# Variants of a minibinder against glutaredoxin

The target is glutaredoxin: MTTVTLYTTSTCPYCRNAKSLLANKGVEVQEFNIEFDSARRKEMMALSGRRSVPQIFIGDHHVGGFDDLALLDRQGGLMALLA

The starting binder: NNLSASESRKLFAEHITKTIFEILWDFDDELERKYGINDMKKVVELLTAEGAWKAFRRKKPGIKISRSSFYRYFYAFKEKALNMLSNQ

A model of the two together, with the target as the first chain:
Amino acid sequence: MTTVTLYTTSTCPYCRNAKSLLANKGVEVQEFNIEFDSARRKEMMALSGRRSVPQIFIGDHHVGGFDDLALLDRQGGLMALLA
Amino acid sequence: NNLSASESRKLFAEHITKTIFEILWDFDDELERKYGINDMKKVVELLTAEGAWKAFRRKKPGIKISRSSFYRYFYAFKEKALNMLSNQ
Repeated sequence: MTTVTLYTTSTCPYCRNAKSLLANKGVEVQEFNIEFDSARRKEMMALSGRRSVPQIFIGDHHVGGFDDLALLDRQGGLMALLA
Repeated sequence: NNLSASESRKLFAEHITKTIFEILWDFDDELERKYGINDMKKVVELLTAEGAWKAFRRKKPGIKISRSSFYRYFYAFKEKALNMLSNQ
């Protein structure tokens, strides 16, 4: 099974949106809250090239943030990558 | 849609807390770069109310909050952060 990884903070509305979208698709995620986790925050920045949350990965593939996830899903690519 | 007074206070508090996280993360990066400190508990311990206040005014010059109100948010944040980090 391909792992979906999500980097978040507790007060991020787009992070909640990303979790809801993935849950509605029946996708289980590995979530890293970066608020007090310097290593995971730096990992996110190194892997994504971005400082903002959320950041979503399907396996090693960087999807991006919530808008990127939503676009991928509307185009039918999300479930294809998870198959 | 009009927010209640309670909802407005909650959103304001969340915005202050989000900004304090940004300040903490900048400070974390600075301490690692300058001193090799990689311990978030130590970083939180070293962040002062005055340092956080100065950084807040730079990041959010348009937000109206008194220094004393900001210090209340900051000390609540710091206490919670240290409690959480002590349990890791």

All structures and outcomes here are computed predictions, not laboratory measurements.

## D28A and E32L

The first variant puts D28A and E32L into helix 1 and is expected to reduce affinity sharply. In the starting binder, which serves as the template, D28 hydrogen-bonds to target S38 and forms a salt bridge with target R41, while E32 pairs with target K42. Nonpolar side chains can make none of these bonds, which may explain why no reliable binding mode emerges.

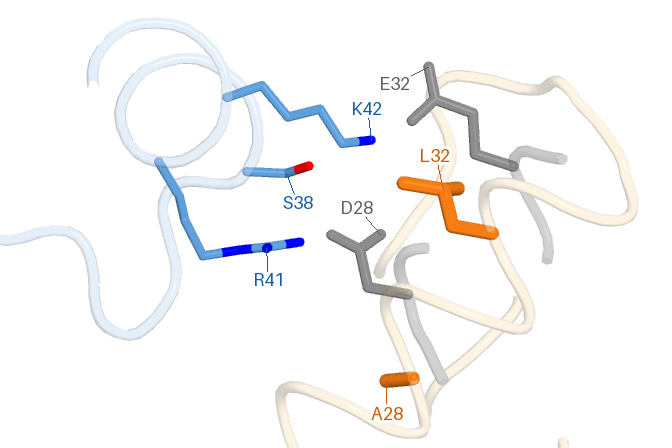
D28A and E32L overlaid on the template's pose near target S38, R41 and K42, with old side chains gray, new ones orange and target residues blue. Each close-up shows one of several predicted models, with close polar atoms joined by dashes; the text follows the consensus of the predictions, so the two can differ.

## W25Y, D28H and E32V

Together, W25Y, D28H and E32V are expected to reduce affinity greatly. The template's W25 lies against target T9, I34, E35 and R41 and hydrogen-bonds to the E35 backbone. The variant cannot be placed with confidence; a smaller ring and two missing acids could all contribute.

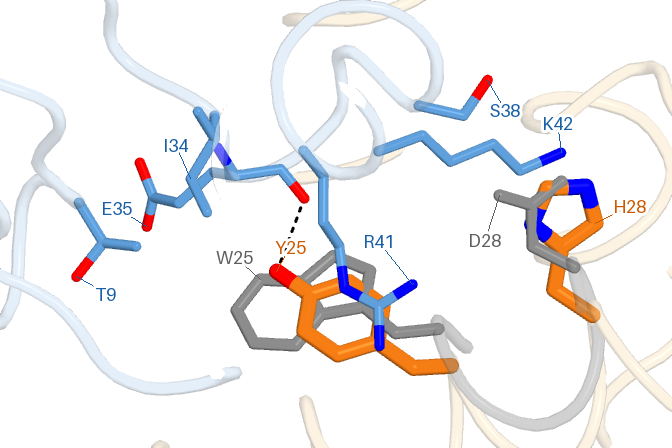
W25Y and D28H beside target I34, E35, S38 and R41.

## F21M, D26S and D29N

Combining F21M, D26S and D29N in helix 1 is expected to reduce affinity. Binder position 21 trades target F36 for T9, S26 loses the salt bridge to target R51, and N29 holds target R41 by only a hydrogen bond. Weaker attraction to these arginines is a plausible cause.

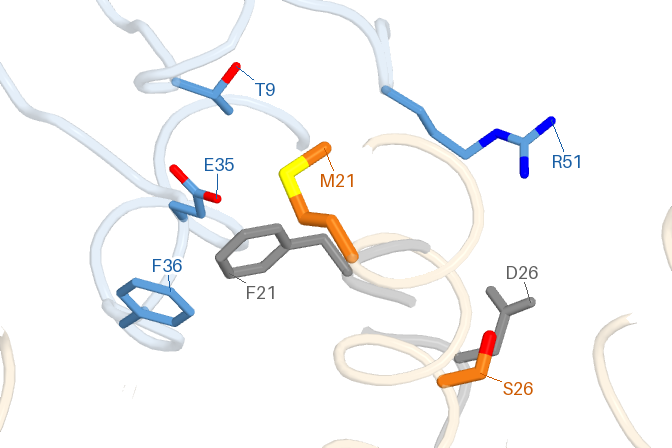
F21M and D26S with target T9, E35, F36 and R51.

## K18Q and E32Q

Two helix 1 replacements, K18Q and E32Q, are expected to enhance affinity. Binder K18 has no stable partner, whereas Q18 touches and hydrogen-bonds to target T9. Binder Q32 keeps target K42 through a hydrogen bond instead of a salt bridge. The added contact may drive the gain, though neither replacement is tested alone. This variant becomes the template.

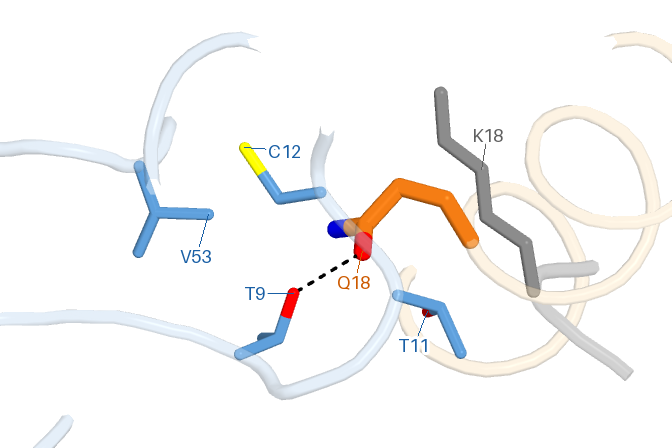
K18Q among target T9, T11, C12 and V53.

## F21V, W25Y and A81W

With F21V, W25Y and A81W, a large reduction in affinity is expected. In the template, F21 and helix 4's A81 both meet target F36. The variant's placement is uncertain, but tryptophan may crowd that ring while the smaller helix 1 side chains leave gaps.

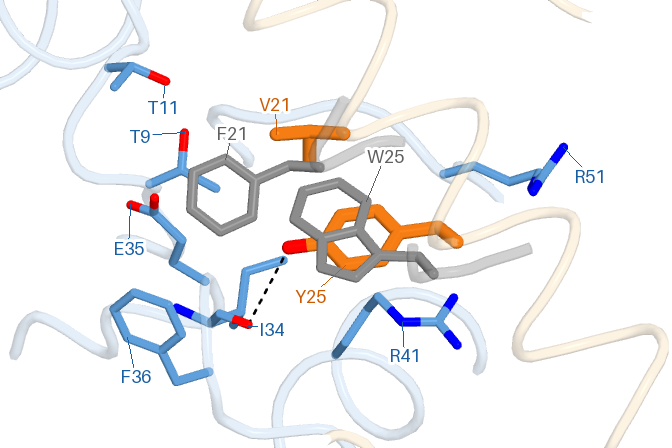
W25Y and F21V near target T9, I34, E35 and F36.

## E14D, F21Y and M40S

The variant carrying E14D, F21Y and M40S is expected to reduce affinity substantially. Binder D14 retains target T11 and R16, and Y21 keeps its packing while adding a hydrogen bond to target E35. In helix 2, however, M40 rests on target F36, whereas S40 only grazes target S38. Lost hydrophobic cover may be responsible.

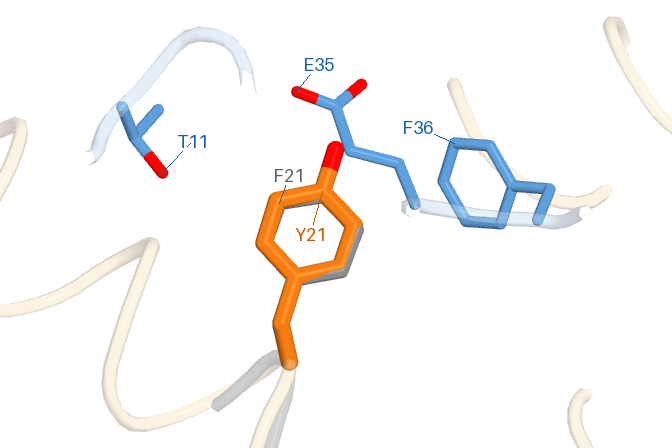
F21Y next to target T11, E35 and F36.

## F21M and M40H

Pairing F21M with M40H is expected to reduce affinity steeply. Both positions leave target F36: M21 lies against target T9 and E35, and H40 against target S38. Binder L24 and L85 also lose that ring, and D28 loses its hydrogen bond. A new salt bridge from binder K80 to target E35 apparently cannot compensate.

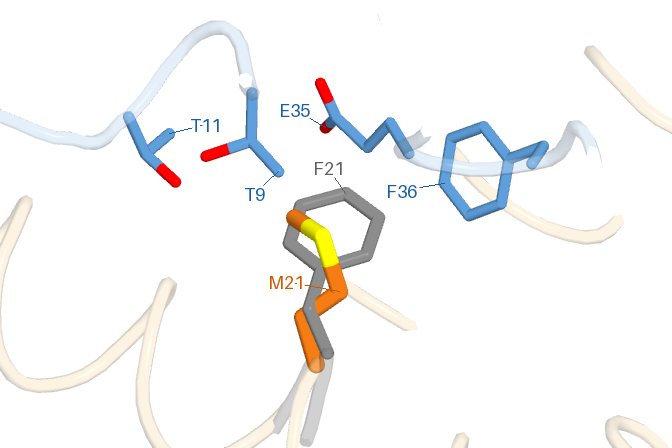
F21M alongside target T9, E35 and F36.

## D26N and D28L

The replacements D26N and D28L are expected to reduce affinity by a wide margin. They remove the acids that pair with target R51 and R41, respectively. No dependable complex is predicted, perhaps because this basic patch needs negative charge opposite it.

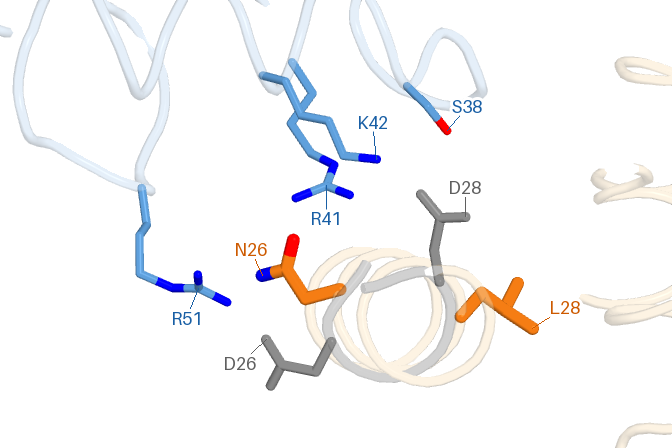
D28L and D26N overlaid on the template's pose, facing target S38, R41, K42 and R51.

## T17S and M84F

With T17S in helix 1 and M84F in helix 4, enhanced affinity is expected. Binder position 17 still touches target T11, and position 84 still touches target F36, so the contacts alone do not explain the gain. Packing between two aromatic rings is one possibility. Both replacements enter the template.

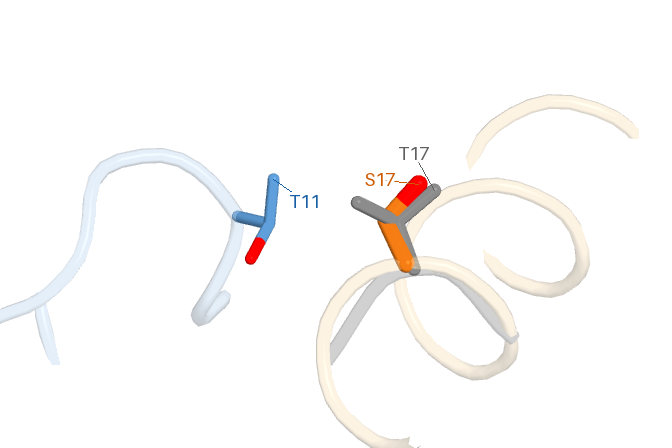
T17S against target T11.

## L11I and L85I

Making L11I and L85I together is expected to reduce affinity greatly. Binder L11 in helix 1 touches target P13, but I11 has no lasting partner, and binder Q18 loses a hydrogen bond to target T11. In helix 4, I85 still meets target F36. Isoleucine branches closer to the backbone than leucine and may fit either site less well.

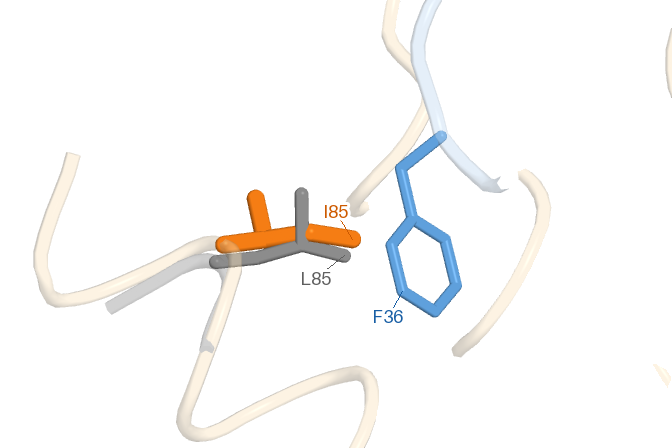
L85I beside target F36.

## A81L and L85A

In helix 4, A81L and L85A are expected to reduce affinity severely. Both original residues contact target F36, and the variant finds no convincing placement. Leucine may overfill the space at 81, while alanine may leave a hollow at 85.

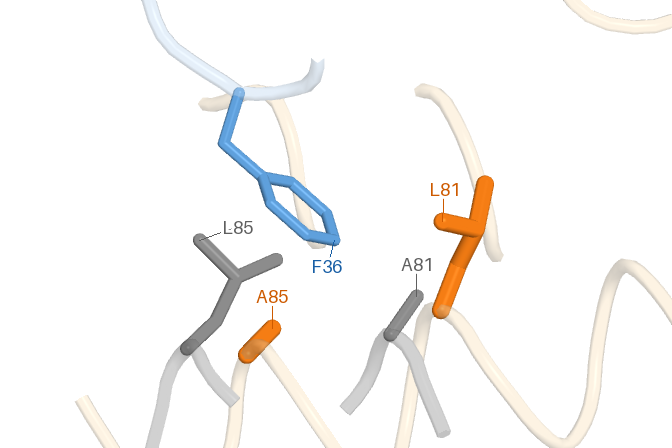
A81L and L85A around target F36.

## F21R, W25E and F84M

For F21R, W25E and F84M, the expectation is greatly reduced affinity. The binder gives up three aromatic rings that between them cover target I34, E35 and F36. Its position is unresolved, but burying new charges where rings once packed is probably costly.

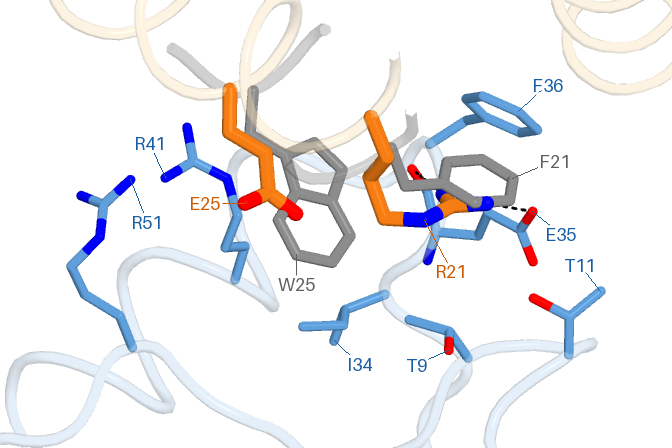
W25E and F21R near target I34, E35, F36 and R41.

## E14D and F84Y

Introducing E14D and F84Y is expected to leave affinity about the same. Binder D14 keeps target T11 but here lacks the salt bridge to target R16, while Y84 stays against target F36. Both conservative replacements seem tolerated together, and the template is unchanged.

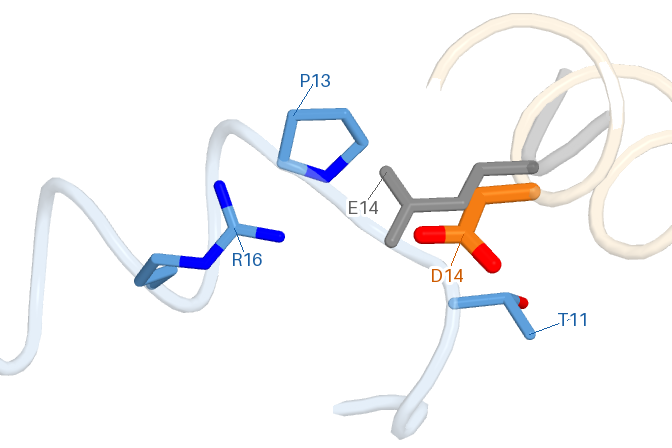
E14D with target T11, P13 and R16.

## E14D, S17T and F21I

Along helix 1, E14D, S17T and F21I are expected to enhance affinity. Binder D14 and the restored T17 keep their predecessors' partners, while I21 exchanges target F36 for T9 and retains target E35. Binder Q18 now touches target C12 and hydrogen-bonds to its backbone, and W25 reaches target V53. The helix seems to sit more snugly against these loops, though no single replacement can take the credit. All three join the template.

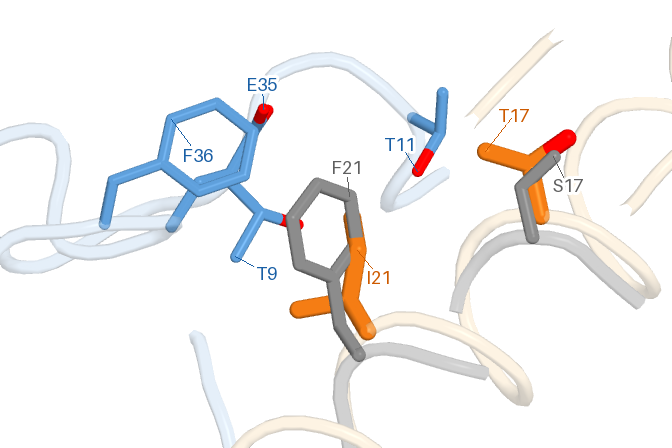
F21I and S17T facing target T9, T11, E35 and F36.

## D14N and Q18L

A variant with D14N and Q18L is expected to reduce affinity sharply. Neutral N14 loses the salt bridge to target R16. Binder L18 touches target T11 but cannot reproduce glutamine's hydrogen bonds to target T9, T11 and C12. Binder T17, I21 and W25 also shed contacts, suggesting that these polar bonds help seat the helix.

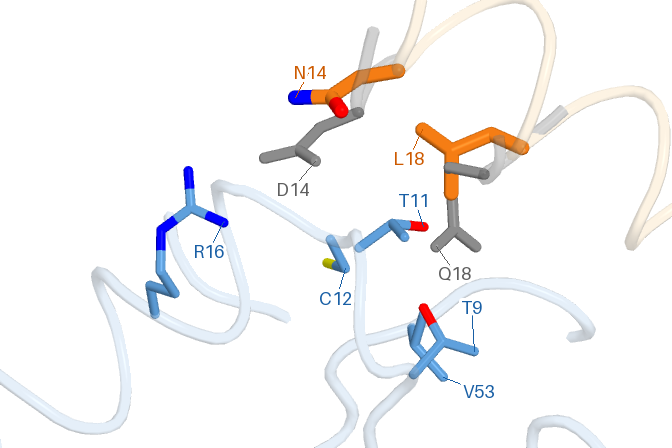
Q18L and D14N among target T9, T11, C12 and R16.

## I21L and D28Y

From I21L and D28Y comes a large expected reduction in affinity. Binder L21 keeps the same partners, but Y28 merely leans on target S38, without aspartate's hydrogen bond or its salt bridge to target R41. Binder W25 also loses target V53, and D29 loses target K42. The missing acid looks the likelier cause.

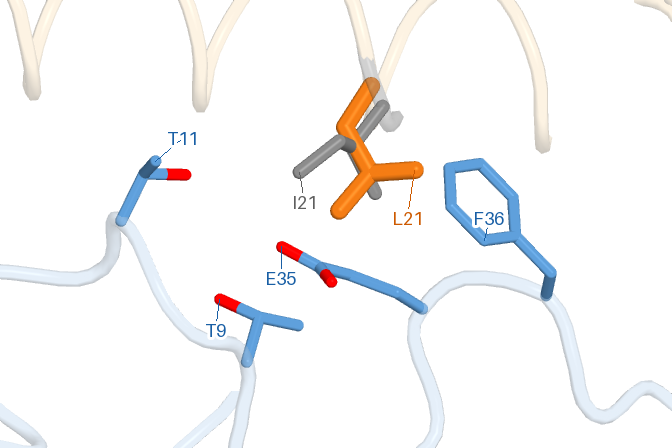
I21L close to target T9 and E35.

## D14K, D29N and F84I

Taken together, D14K, D29N and F84I are expected to reduce affinity substantially. Binder K14 puts a positive charge where an acid paired with target R16. The template's D29 bridges target R41, K42 and R51, whereas N29 only hydrogen-bonds to R41. Binder I84 still meets target F36, but Q18 and I21 lose contacts. Poorer charge matching probably contributes.

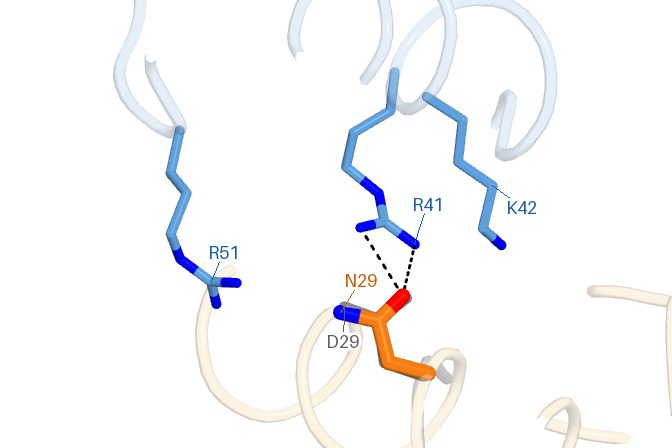
D29N opposite target R41, K42 and R51.

## D14E and M40S

With D14E and M40S, affinity is expected to be reduced. Binder E14 preserves the contacts with target T11 and R16, but S40 only brushes target F36 and S38. Binder Q18 loses its backbone hydrogen bond to target C12, and D29 its salt bridge to target K42. Serine again seems too small and polar to stand in for methionine.

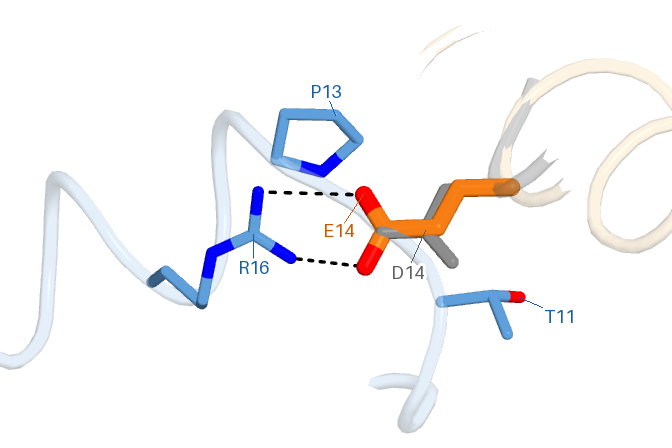
D14E near target T11, P13 and R16.

## The resulting binder

The best design overall comes from the E14D, S17T and F21I variant: NNLSASESRKLFADHITQTIIEILWDFDDELQRKYGINDMKKVVELLTAEGAWKAFRRKKPGIKISRSSFYRYFYAFKEKALNFLSNQ

It differs from the start by E14D, K18Q, F21I, E32Q and M84F, which together are expected to enhance affinity greatly. Its interface is predicted with confidence.

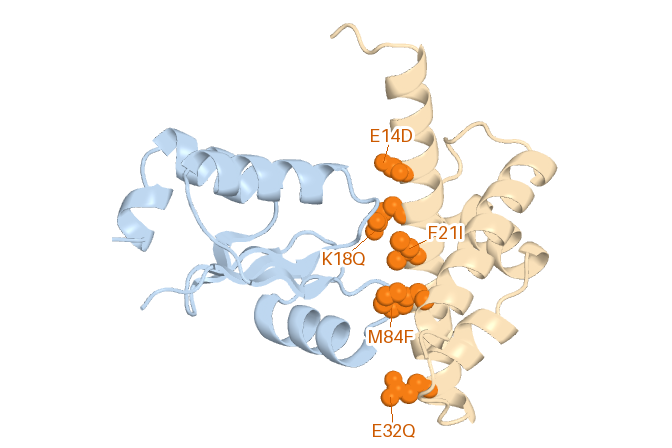
The whole final complex, with the target pale blue, the binder pale orange and side chains that differ from the start as orange spheres.

## What glutaredoxin wants from a binder

The predictions favor three features, each inferred from replacements made in combination.

The first is a hydrophobic cradle for target F36, built from binder L24, M40, F77, A81, F84 and L85. Position 40 appears to need a long nonpolar side chain, 81 a small one, 84 an aromatic ring and 85 leucine.

The second is a cluster of acids at binder 26, 28 and 29, facing target R41, K42 and R51. Neutral glutamine can serve at 32.

The third is a close fit between helix 1 and the target's loops: glutamine at binder 18 for hydrogen bonds, isoleucine at 21, and tryptophan at 25 for broad packing. Nearby, leucine at 11 meets target P13, and either acid at 14 can pair with target R16.

The predictions disfavor variants that neutralize the acid cluster, remove the negative charge at binder 14, make 18 nonpolar, replace W25, or crowd or uncover target F36.